Biochemist: The target is a bacterial winged helix-turn-helix transcriptional regulator.

Its sequence is: MRPNDVFQALAHPARRAILVLLRNGEMPAGRLAEPFKVSFAAISQHLKILKESDLVSERREGRQRIYRLQPKPLREVASWIDEFETFFNARLDALADHLDRKHGRVR

The starting minibinder is: PSRWVRRLQEYARGNDDDAAEIFEIFMDEADDESLPELSRGVALFMGIVFFLETPSPKLEEAGQDALRRAAAAS

Structure prediction before any mutation:
């Protein structure tokens, strides 16, 4: 799976919000749509995109479709970031320096 | 968890305000149109993964605020 596919799946704020909702357990599509002002069809399209990226899985329970967060693509991209450690270390060091300055600490 | 995730968790080291700030920094970078698209994508991904893997009350609050903003904009 390519990292850019995961980045693109997460680019839409609604898709990020769906993942936040699923952090604490699986949910039927109707429940996932409740916090949003858009149509159920729009939320279903987002769920389709997340499913095609393997970020969520779908199972049927009666007439409902139940969605669950899938951690595998996230872990694969996270491991990919570790392999390019030099590229990302500067970003992490800058963040650590920022936090140290804010708190007056040495890390 | 991956090494970079553990590093972020250690930077926060039990300080809920730091955990929430790390998340907000990544989300701010993800929305900063002056940054290259790749940089925004990486920041976004790191923020989301850090949020999903780090138990913290202030971080959970930050995530719920982001959820409310996304829901209102949709």
């Amino acid at each position: 799976m390519r990292p850019n596919d995961v980045f693109q799946a997460l680019a839409h704020p609604a898709r990020r919000a769906i993942l936040v909702l699923l952090r604490n357990g699986e949910m039927p599509a109707g429940r996932l749509a409740e916090p949003f002002k858009v149509s159920f069809a729009a939320i279903s399209q987002h769920l389709k995109i997340l499913k095609e990226s393997d970020l969520v899985s779908e199972r049927r329970e009666g007439r409902q479709r139940i969605y669950r967060l899938q951690p595998k693509p996230l872990r694969e991209v996270a491991s990919w970031i570790d392999e390019f450690e030099t590229f990302f270390n500067a970003r992490l060091d800058a963040l650590a320096d920022h936090l140290d300055r804010k708190h007056g600490r040495v890390r | 968890p991956s090494r970079w995730v553990r590093r972020l968790q250690e930077y926060a080291r039990g300080n809920d305000d730091d955990a929430a700030e790390i998340f907000e920094i990544f989300m701010d970078e993800a929305d900063d149109e002056s940054l290259p698209e790749l940089s925004r994508g990486v920041a976004l991904f790191m923020g989301i993964v850090f949020f999903l893997e780090t138990p913290s009350p202030k971080l959970e609050e930050a995530g719920q605020d982001a959820l409310r903003r996304a829901a209102a904009a949709s």

Structural biologist: Every structure and binding outcome here is predicted from a model of the interface, not measured.

Biochemist: What happens when the binder's Ser74 changes to Ile?

Structural biologist: Predicted affinity falls, so the starting design stays. Ser74 ends the binder in a loop resting against the target's Val38. With Ile there, the binder cannot be placed reliably on the target, so there are no new contacts to explain the loss.

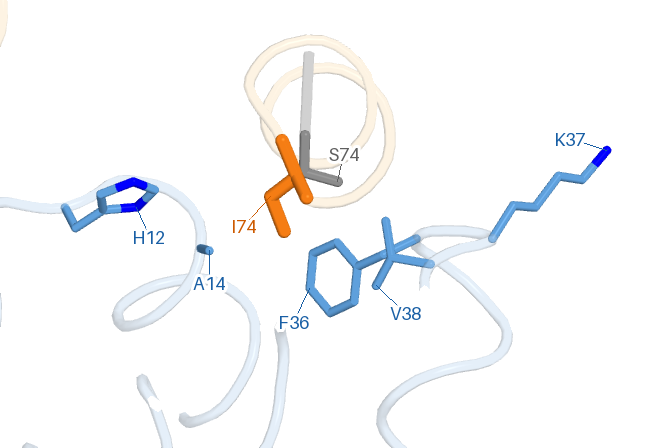
Ser74 to Ile near the target's Phe36, Lys37 and Val38, with the old side chain gray, the new one orange and target residues blue. Throughout, dashed lines are the polar contacts of just the one model drawn; some don't hold up in repeat predictions, and the text doesn't count them.

Biochemist: And Ser74 to Met?

Structural biologist: It is disfavored too, and again the bound arrangement is uncertain. Both a branched and a flexible hydrophobic side chain do worse than Ser, which suggests that this chain end suits something small and polar.

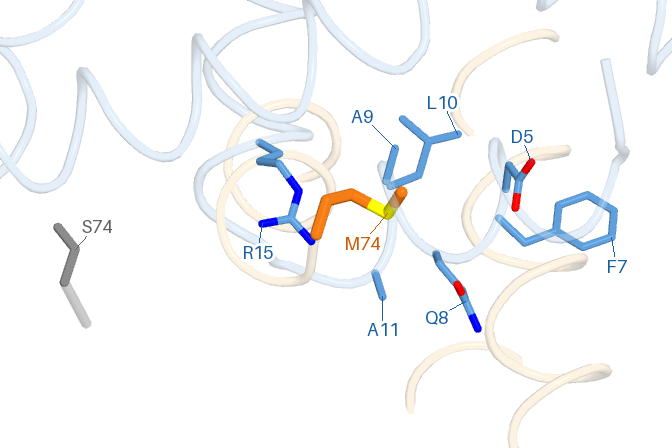
Ser74 to Met, overlaid on the earlier design's pose, with target residues including Phe7, Leu10 and Arg15.

Biochemist: How does Tyr11 to Ile fare, in the binder's first helix?

Structural biologist: Predicted affinity rises sharply, and this candidate becomes the best design so far. Both side chains lie against the target's Leu92 and Ala96, while the binder's Glu21 gains a hydrogen bond to the target's His103. Since the packing partners are unchanged, my inference is that a compact aliphatic group fits this nonpolar helix surface better than a large ring with a hydroxyl.

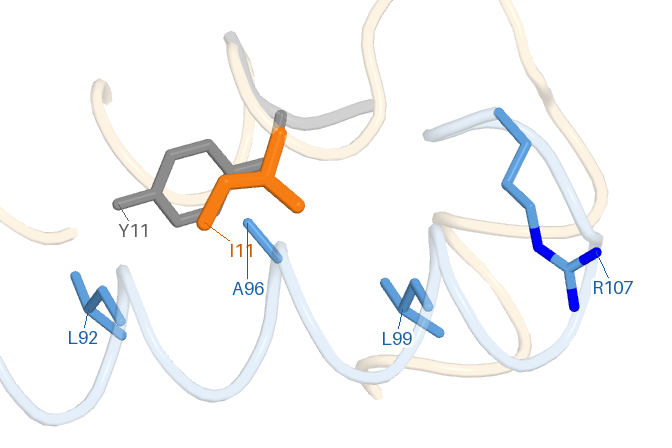
Tyr11 to Ile, with the target's Leu92, Ala96, Leu99 and Arg107.

Biochemist: With Ile11 in place, what does Ser2 to Phe do?

Structural biologist: The calculation disfavors it, so Ser2 stays. In the binder's opening loop, Ser touches the target's Ala78, whereas Phe spreads across the target's Arg75, Ala78 and Ser79. The binder's Arg3 also gains contact with the target's Glu85. More contact need not help, and the ring may be a poor match for such a partly polar surface.

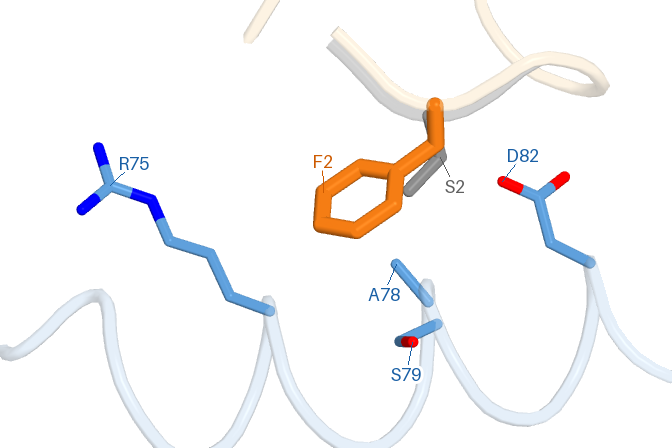
Ser2 to Phe, with the target's Arg75, Ala78, Ser79 and Asp82.

Biochemist: What about Gln64 to Leu, in the binder's fourth helix?

Structural biologist: Predicted affinity is about the same, and the edit is not kept. Gln only grazes the target's Val20, and Leu finds no lasting partner, so this position seems peripheral. The binder loses Leu38's contact with target Phe7 and Phe51's backbone hydrogen bond to target Arg23, without an evident net cost.

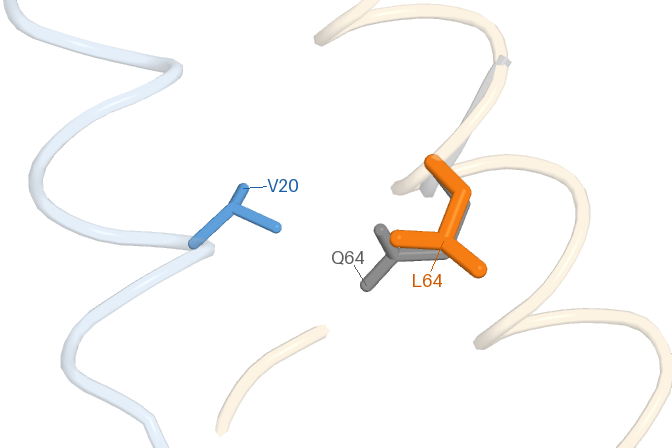
Gln64 to Leu, with the target's Val20.

Biochemist: Back in the binder's first helix, how does Leu8 to Pro do?

Structural biologist: It is strongly disfavored, and Leu8 stays. Leu sits against the target's Leu92, which Pro hardly reaches. The binder's Arg3 and Trp4 lose their backbone hydrogen bonds to the target's Asp82, although Trp4 picks up other contacts. Proline lacks the amide hydrogen that a helix uses, so it probably distorts this segment as well as removing a hydrophobic contact.

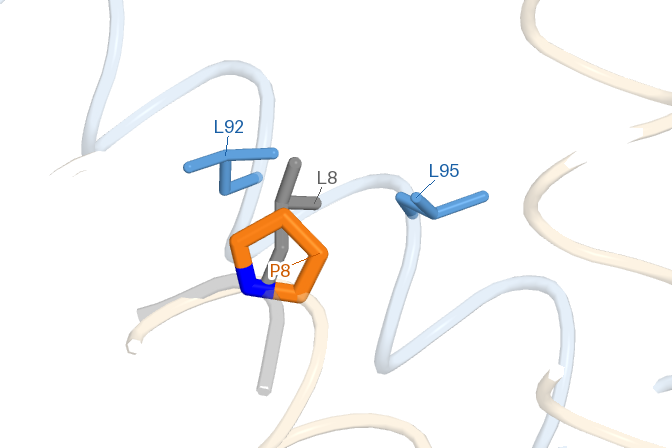
Leu8 to Pro, with the target's Leu92 and Leu95.

Biochemist: And Met46 to Asp, in the binder's third helix?

Structural biologist: Predicted affinity falls steeply, so Met46 remains. Met rests on the target's Phe88, while the Asp candidate yields no dependable model of the complex. A likely reason is the cost of stripping water from a charged group in a hydrophobic site.

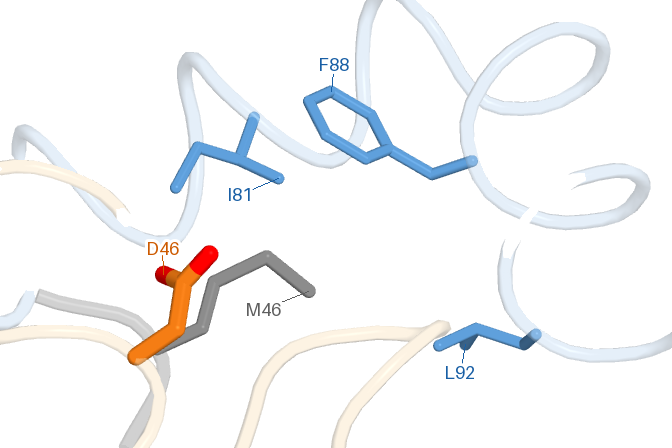
Met46 to Asp, overlaid on the earlier design's pose, with the target's Ile81, Phe88 and Leu92.

Biochemist: Farther along that helix, what comes of Leu52 to Arg?

Structural biologist: The calculation disfavors it, and it is set aside. In the best design so far, Leu52 leans on the target's Arg23. The new Arg contacts the target's Leu69 instead, and the binder's Ser2 loses touch with target Ala78. Putting a positive charge beside the target's Arg23 may be the problem.

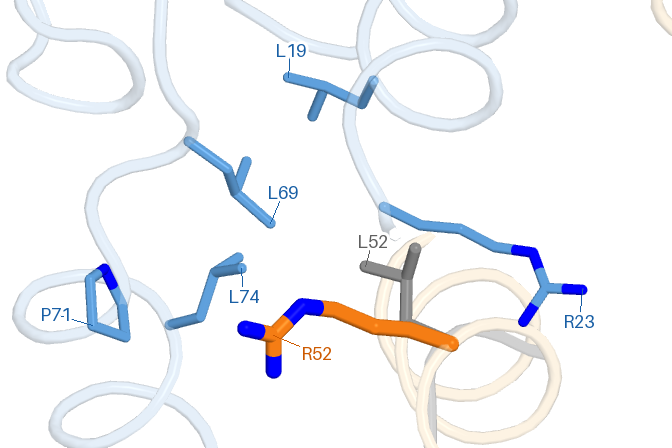
Leu52 to Arg, with target residues including Leu19, Arg23 and Leu69.

Biochemist: What about Leu52 to Trp?

Structural biologist: Predicted affinity is essentially unchanged, so Leu52 stays. Trp keeps the contact with the target's Arg23 and also reaches its Leu69. The site apparently has room for bulk, which points to charge more than size as the trouble with Arg.

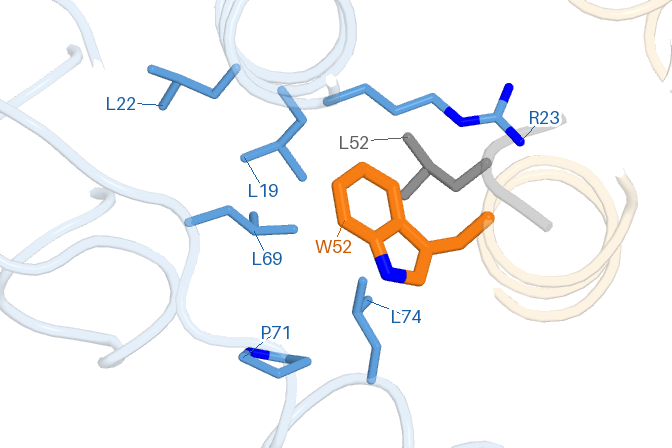
Leu52 to Trp, with target residues including Leu22, Arg23 and Leu69.

Biochemist: How does Leu67 to Val fare, in the binder's fourth helix?

Structural biologist: It is strongly favored by the calculation and joins Ile11 in the best design so far. Leu contacts the target's Ala17 and Leu21. Val keeps both and adds the target's Val20 and Pro35. A shorter side chain reaching more partners suggests that it lets the helix settle closer to this hydrophobic patch.

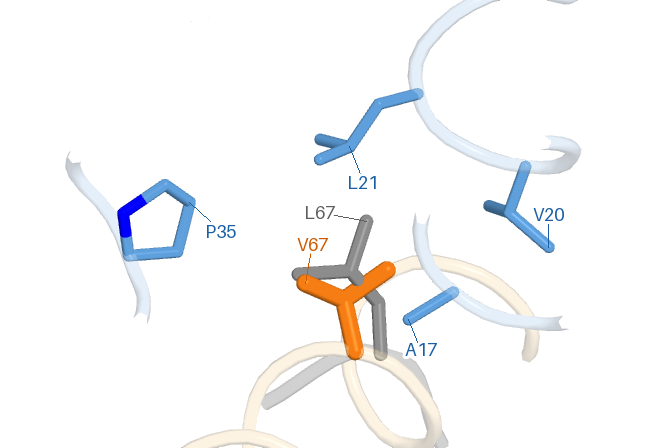
Leu67 to Val, with the target's Ala17, Val20, Leu21 and Pro35.

Biochemist: On that background, what does Glu60 to Asp do in the same helix?

Structural biologist: Predicted affinity holds level, and Glu60 is retained. Either acid forms a salt bridge with the target's Arg23, so the pairing seems to tolerate a shorter side chain. The binder's Ser2 gains a hydrogen bond to the backbone of target Ala78, with no clear benefit.

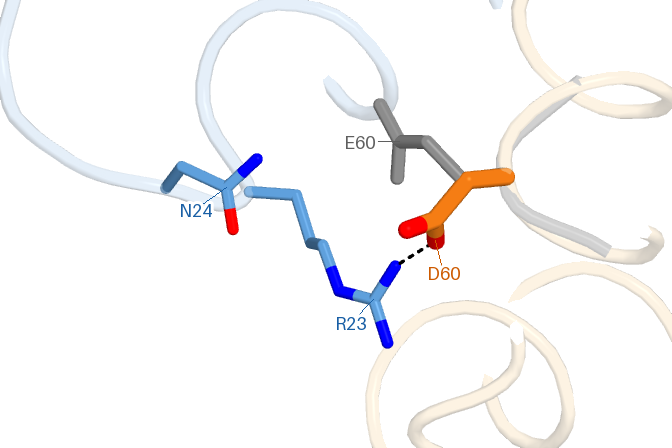
Glu60 to Asp, with the target's Arg23 and Asn24.

Biochemist: And Val49 to Leu, in the binder's third helix?

Structural biologist: Predicted affinity falls, so Val49 stays. Both residues touch the target's Leu74. The binder's Met46 and Leu52 gain contacts, but its Ser2 comes off target Ala78 and its Arg3 loses hydrogen bonds to target Asp82. The longer side chain may nudge the start of the binder out of position.

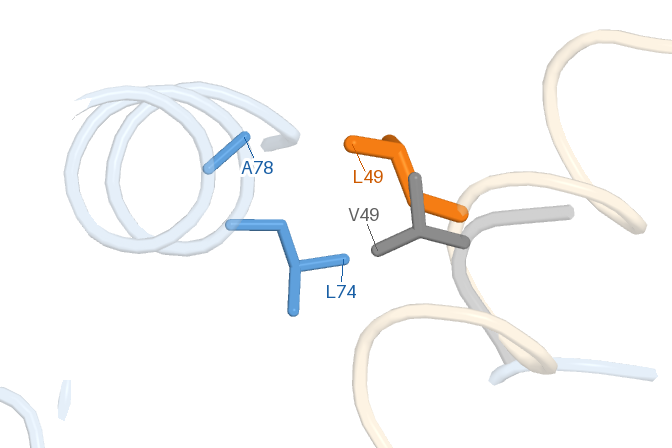
Val49 to Leu, with the target's Leu74 and Ala78.

Biochemist: What happens with the binder's Ile11 to Leu?

Structural biologist: The calculation rates them about equally, and Ile11 remains. Ile contacts the target's Leu92 and Ala96, with a backbone hydrogen bond to its Arg107, while Leu contacts the target's Leu95 and Ala96. Among other shifts, the binder's Glu21 moves its hydrogen bond from target His103 to His98. This fits a preference for a medium aliphatic side chain, and suggests that Glu21's bond to His103 is dispensable.

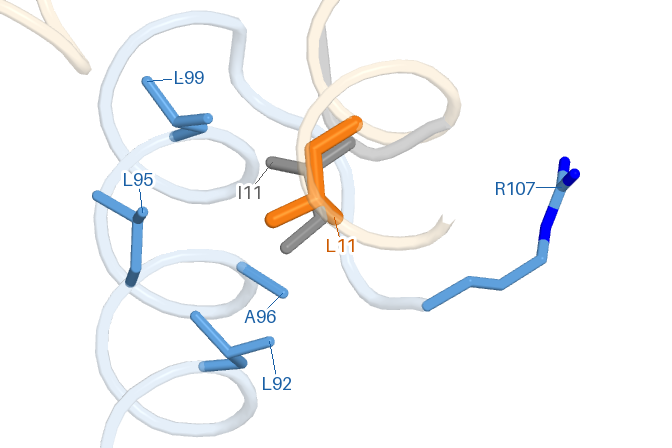
Ile11 to Leu, with target residues including Leu92, Leu95 and Ala96.

Biochemist: How about Ala71 to Gln, late in the binder's fourth helix?

Structural biologist: Predicted affinity falls sharply, and Ala71 is kept. Ala nestles against the target's Pro35 and Phe36. Gln still touches Pro35 and hydrogen bonds to its backbone, but loses Phe36. The site seems to suit a methyl group, and a new hydrogen bond apparently cannot repay the loss of that close fit.

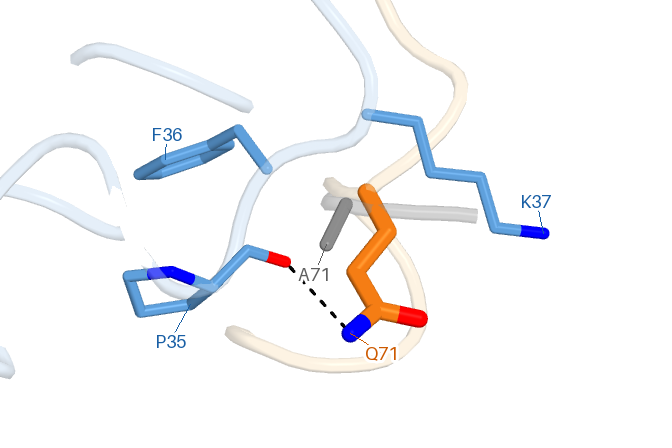
Ala71 to Gln, with the target's Pro35, Phe36 and Lys37.

Biochemist: In that same helix, what does Gly63 to Lys do?

Structural biologist: It is heavily disfavored and is not carried forward. Gly only brushes the target's Val20, whereas Lys presses against it. Some contacts appear elsewhere, but the binder's Val67 loses target Ala17, and its Leu38 and Val42 lose target Phe7. A side chain here may act as a wedge between the proteins.

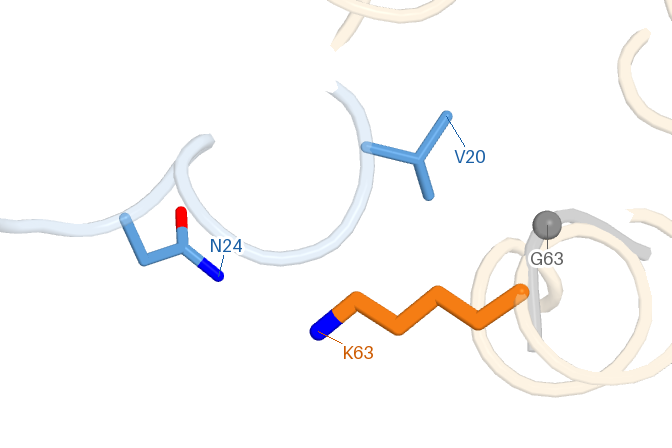
Gly63 to Lys, with the target's Val20 and Asn24.

Biochemist: And the opposite charge, Gly63 to Asp?

Structural biologist: Predicted affinity again falls steeply, so Gly63 stays. Asp also meets the target's Val20, while the binder loses Asp31's salt bridge to target Arg16 and Leu38's contact with target Phe7. Since both charges do badly, crowding is a plausible cause, though the cost of burying any charge would also fit.

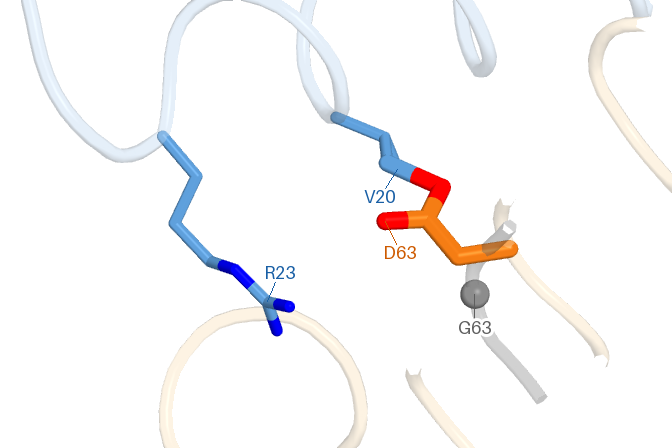
Gly63 to Asp, with the target's Val20 and Arg23.

Biochemist: What comes of Leu44 to Gly, in the binder's third helix?

Structural biologist: Predicted affinity rises, making this candidate the best design so far. Leu lies against the target's Leu10 and Arg16, which Gly scarcely reaches. Other binder residues step in: Met27 meets target Arg16, Phe45 meets target Leu10, and Ile48 meets target Leu19. In exchange, the binder's Trp4, Val49 and Ala71 lose packing against the target's Asp82, Leu74 and Pro35, respectively. Glycine usually costs helix stability, but removing bulk here may let the surrounding residues fit better.

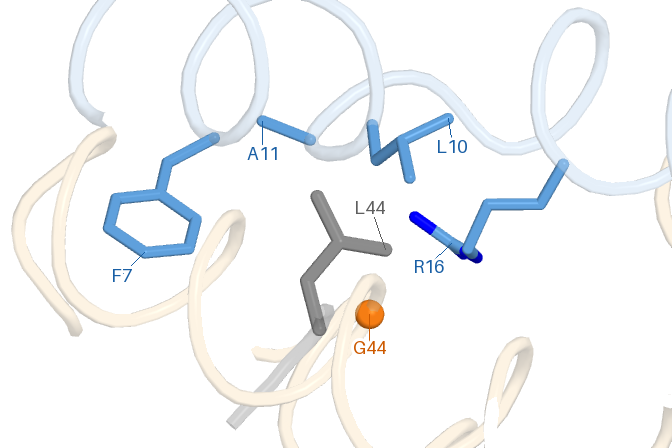
Leu44 to Gly, with the target's Phe7, Leu10, Ala11 and Arg16.

Biochemist: Which design comes out best overall?

Structural biologist: The one combining Tyr11 to Ile, Leu67 to Val and Leu44 to Gly. The calculation strongly favors it over the start, and its interface is modelled with confidence.

Its sequence is: PSRWVRRLQEIARGNDDDAAEIFEIFMDEADDESLPELSRGVAGFMGIVFFLETPSPKLEEAGQDAVRRAAAAS

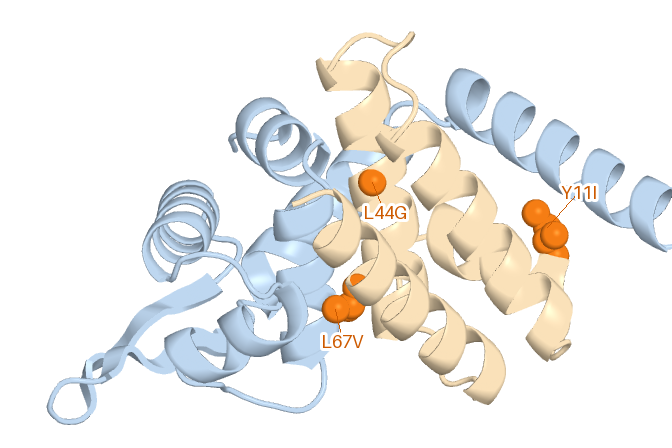
The whole final complex, with the target pale blue, the binder pale orange and the side chains that differ from the start as orange spheres.

Biochemist: So what does this target want from a binder?

Structural biologist: The predictions favor a closely fitted hydrophobic face. The binder's Phe45 sits among the target's Val6, Phe7, Leu10, Leu74, Val77, Ala78 and Ile81, with binder Trp4 sharing Ala78 and Ile81, and binder Val42 and Met46 covering target Phe88. The binder's Leu8, Ile11, Ile22 and Ile25 follow the target helix from Leu92 to Leu99.

Salt bridges accompany that face in the model. The binder's Arg3 and Arg7 pair with the target's Glu85 and Asp93, while the binder's Asp18, Glu21, Glu29, Asp31 and Glu60 meet basic target residues. Of these, only position 60 is varied, and either acid serves.

Where size is varied, the predictions often favor restraint on the binder: Ile or Leu at 11, Val at 49 and 67, Gly at 44 and 63, Ala at 71, and Ser at 2 and 74. Position 52 accepts Leu or Trp. They disfavor proline at 8, Asp at 46, Arg at 52, large hydrophobic groups at the chain ends, and longer polar or charged side chains at 63 and 71, where the fourth helix appears to lie close to the target.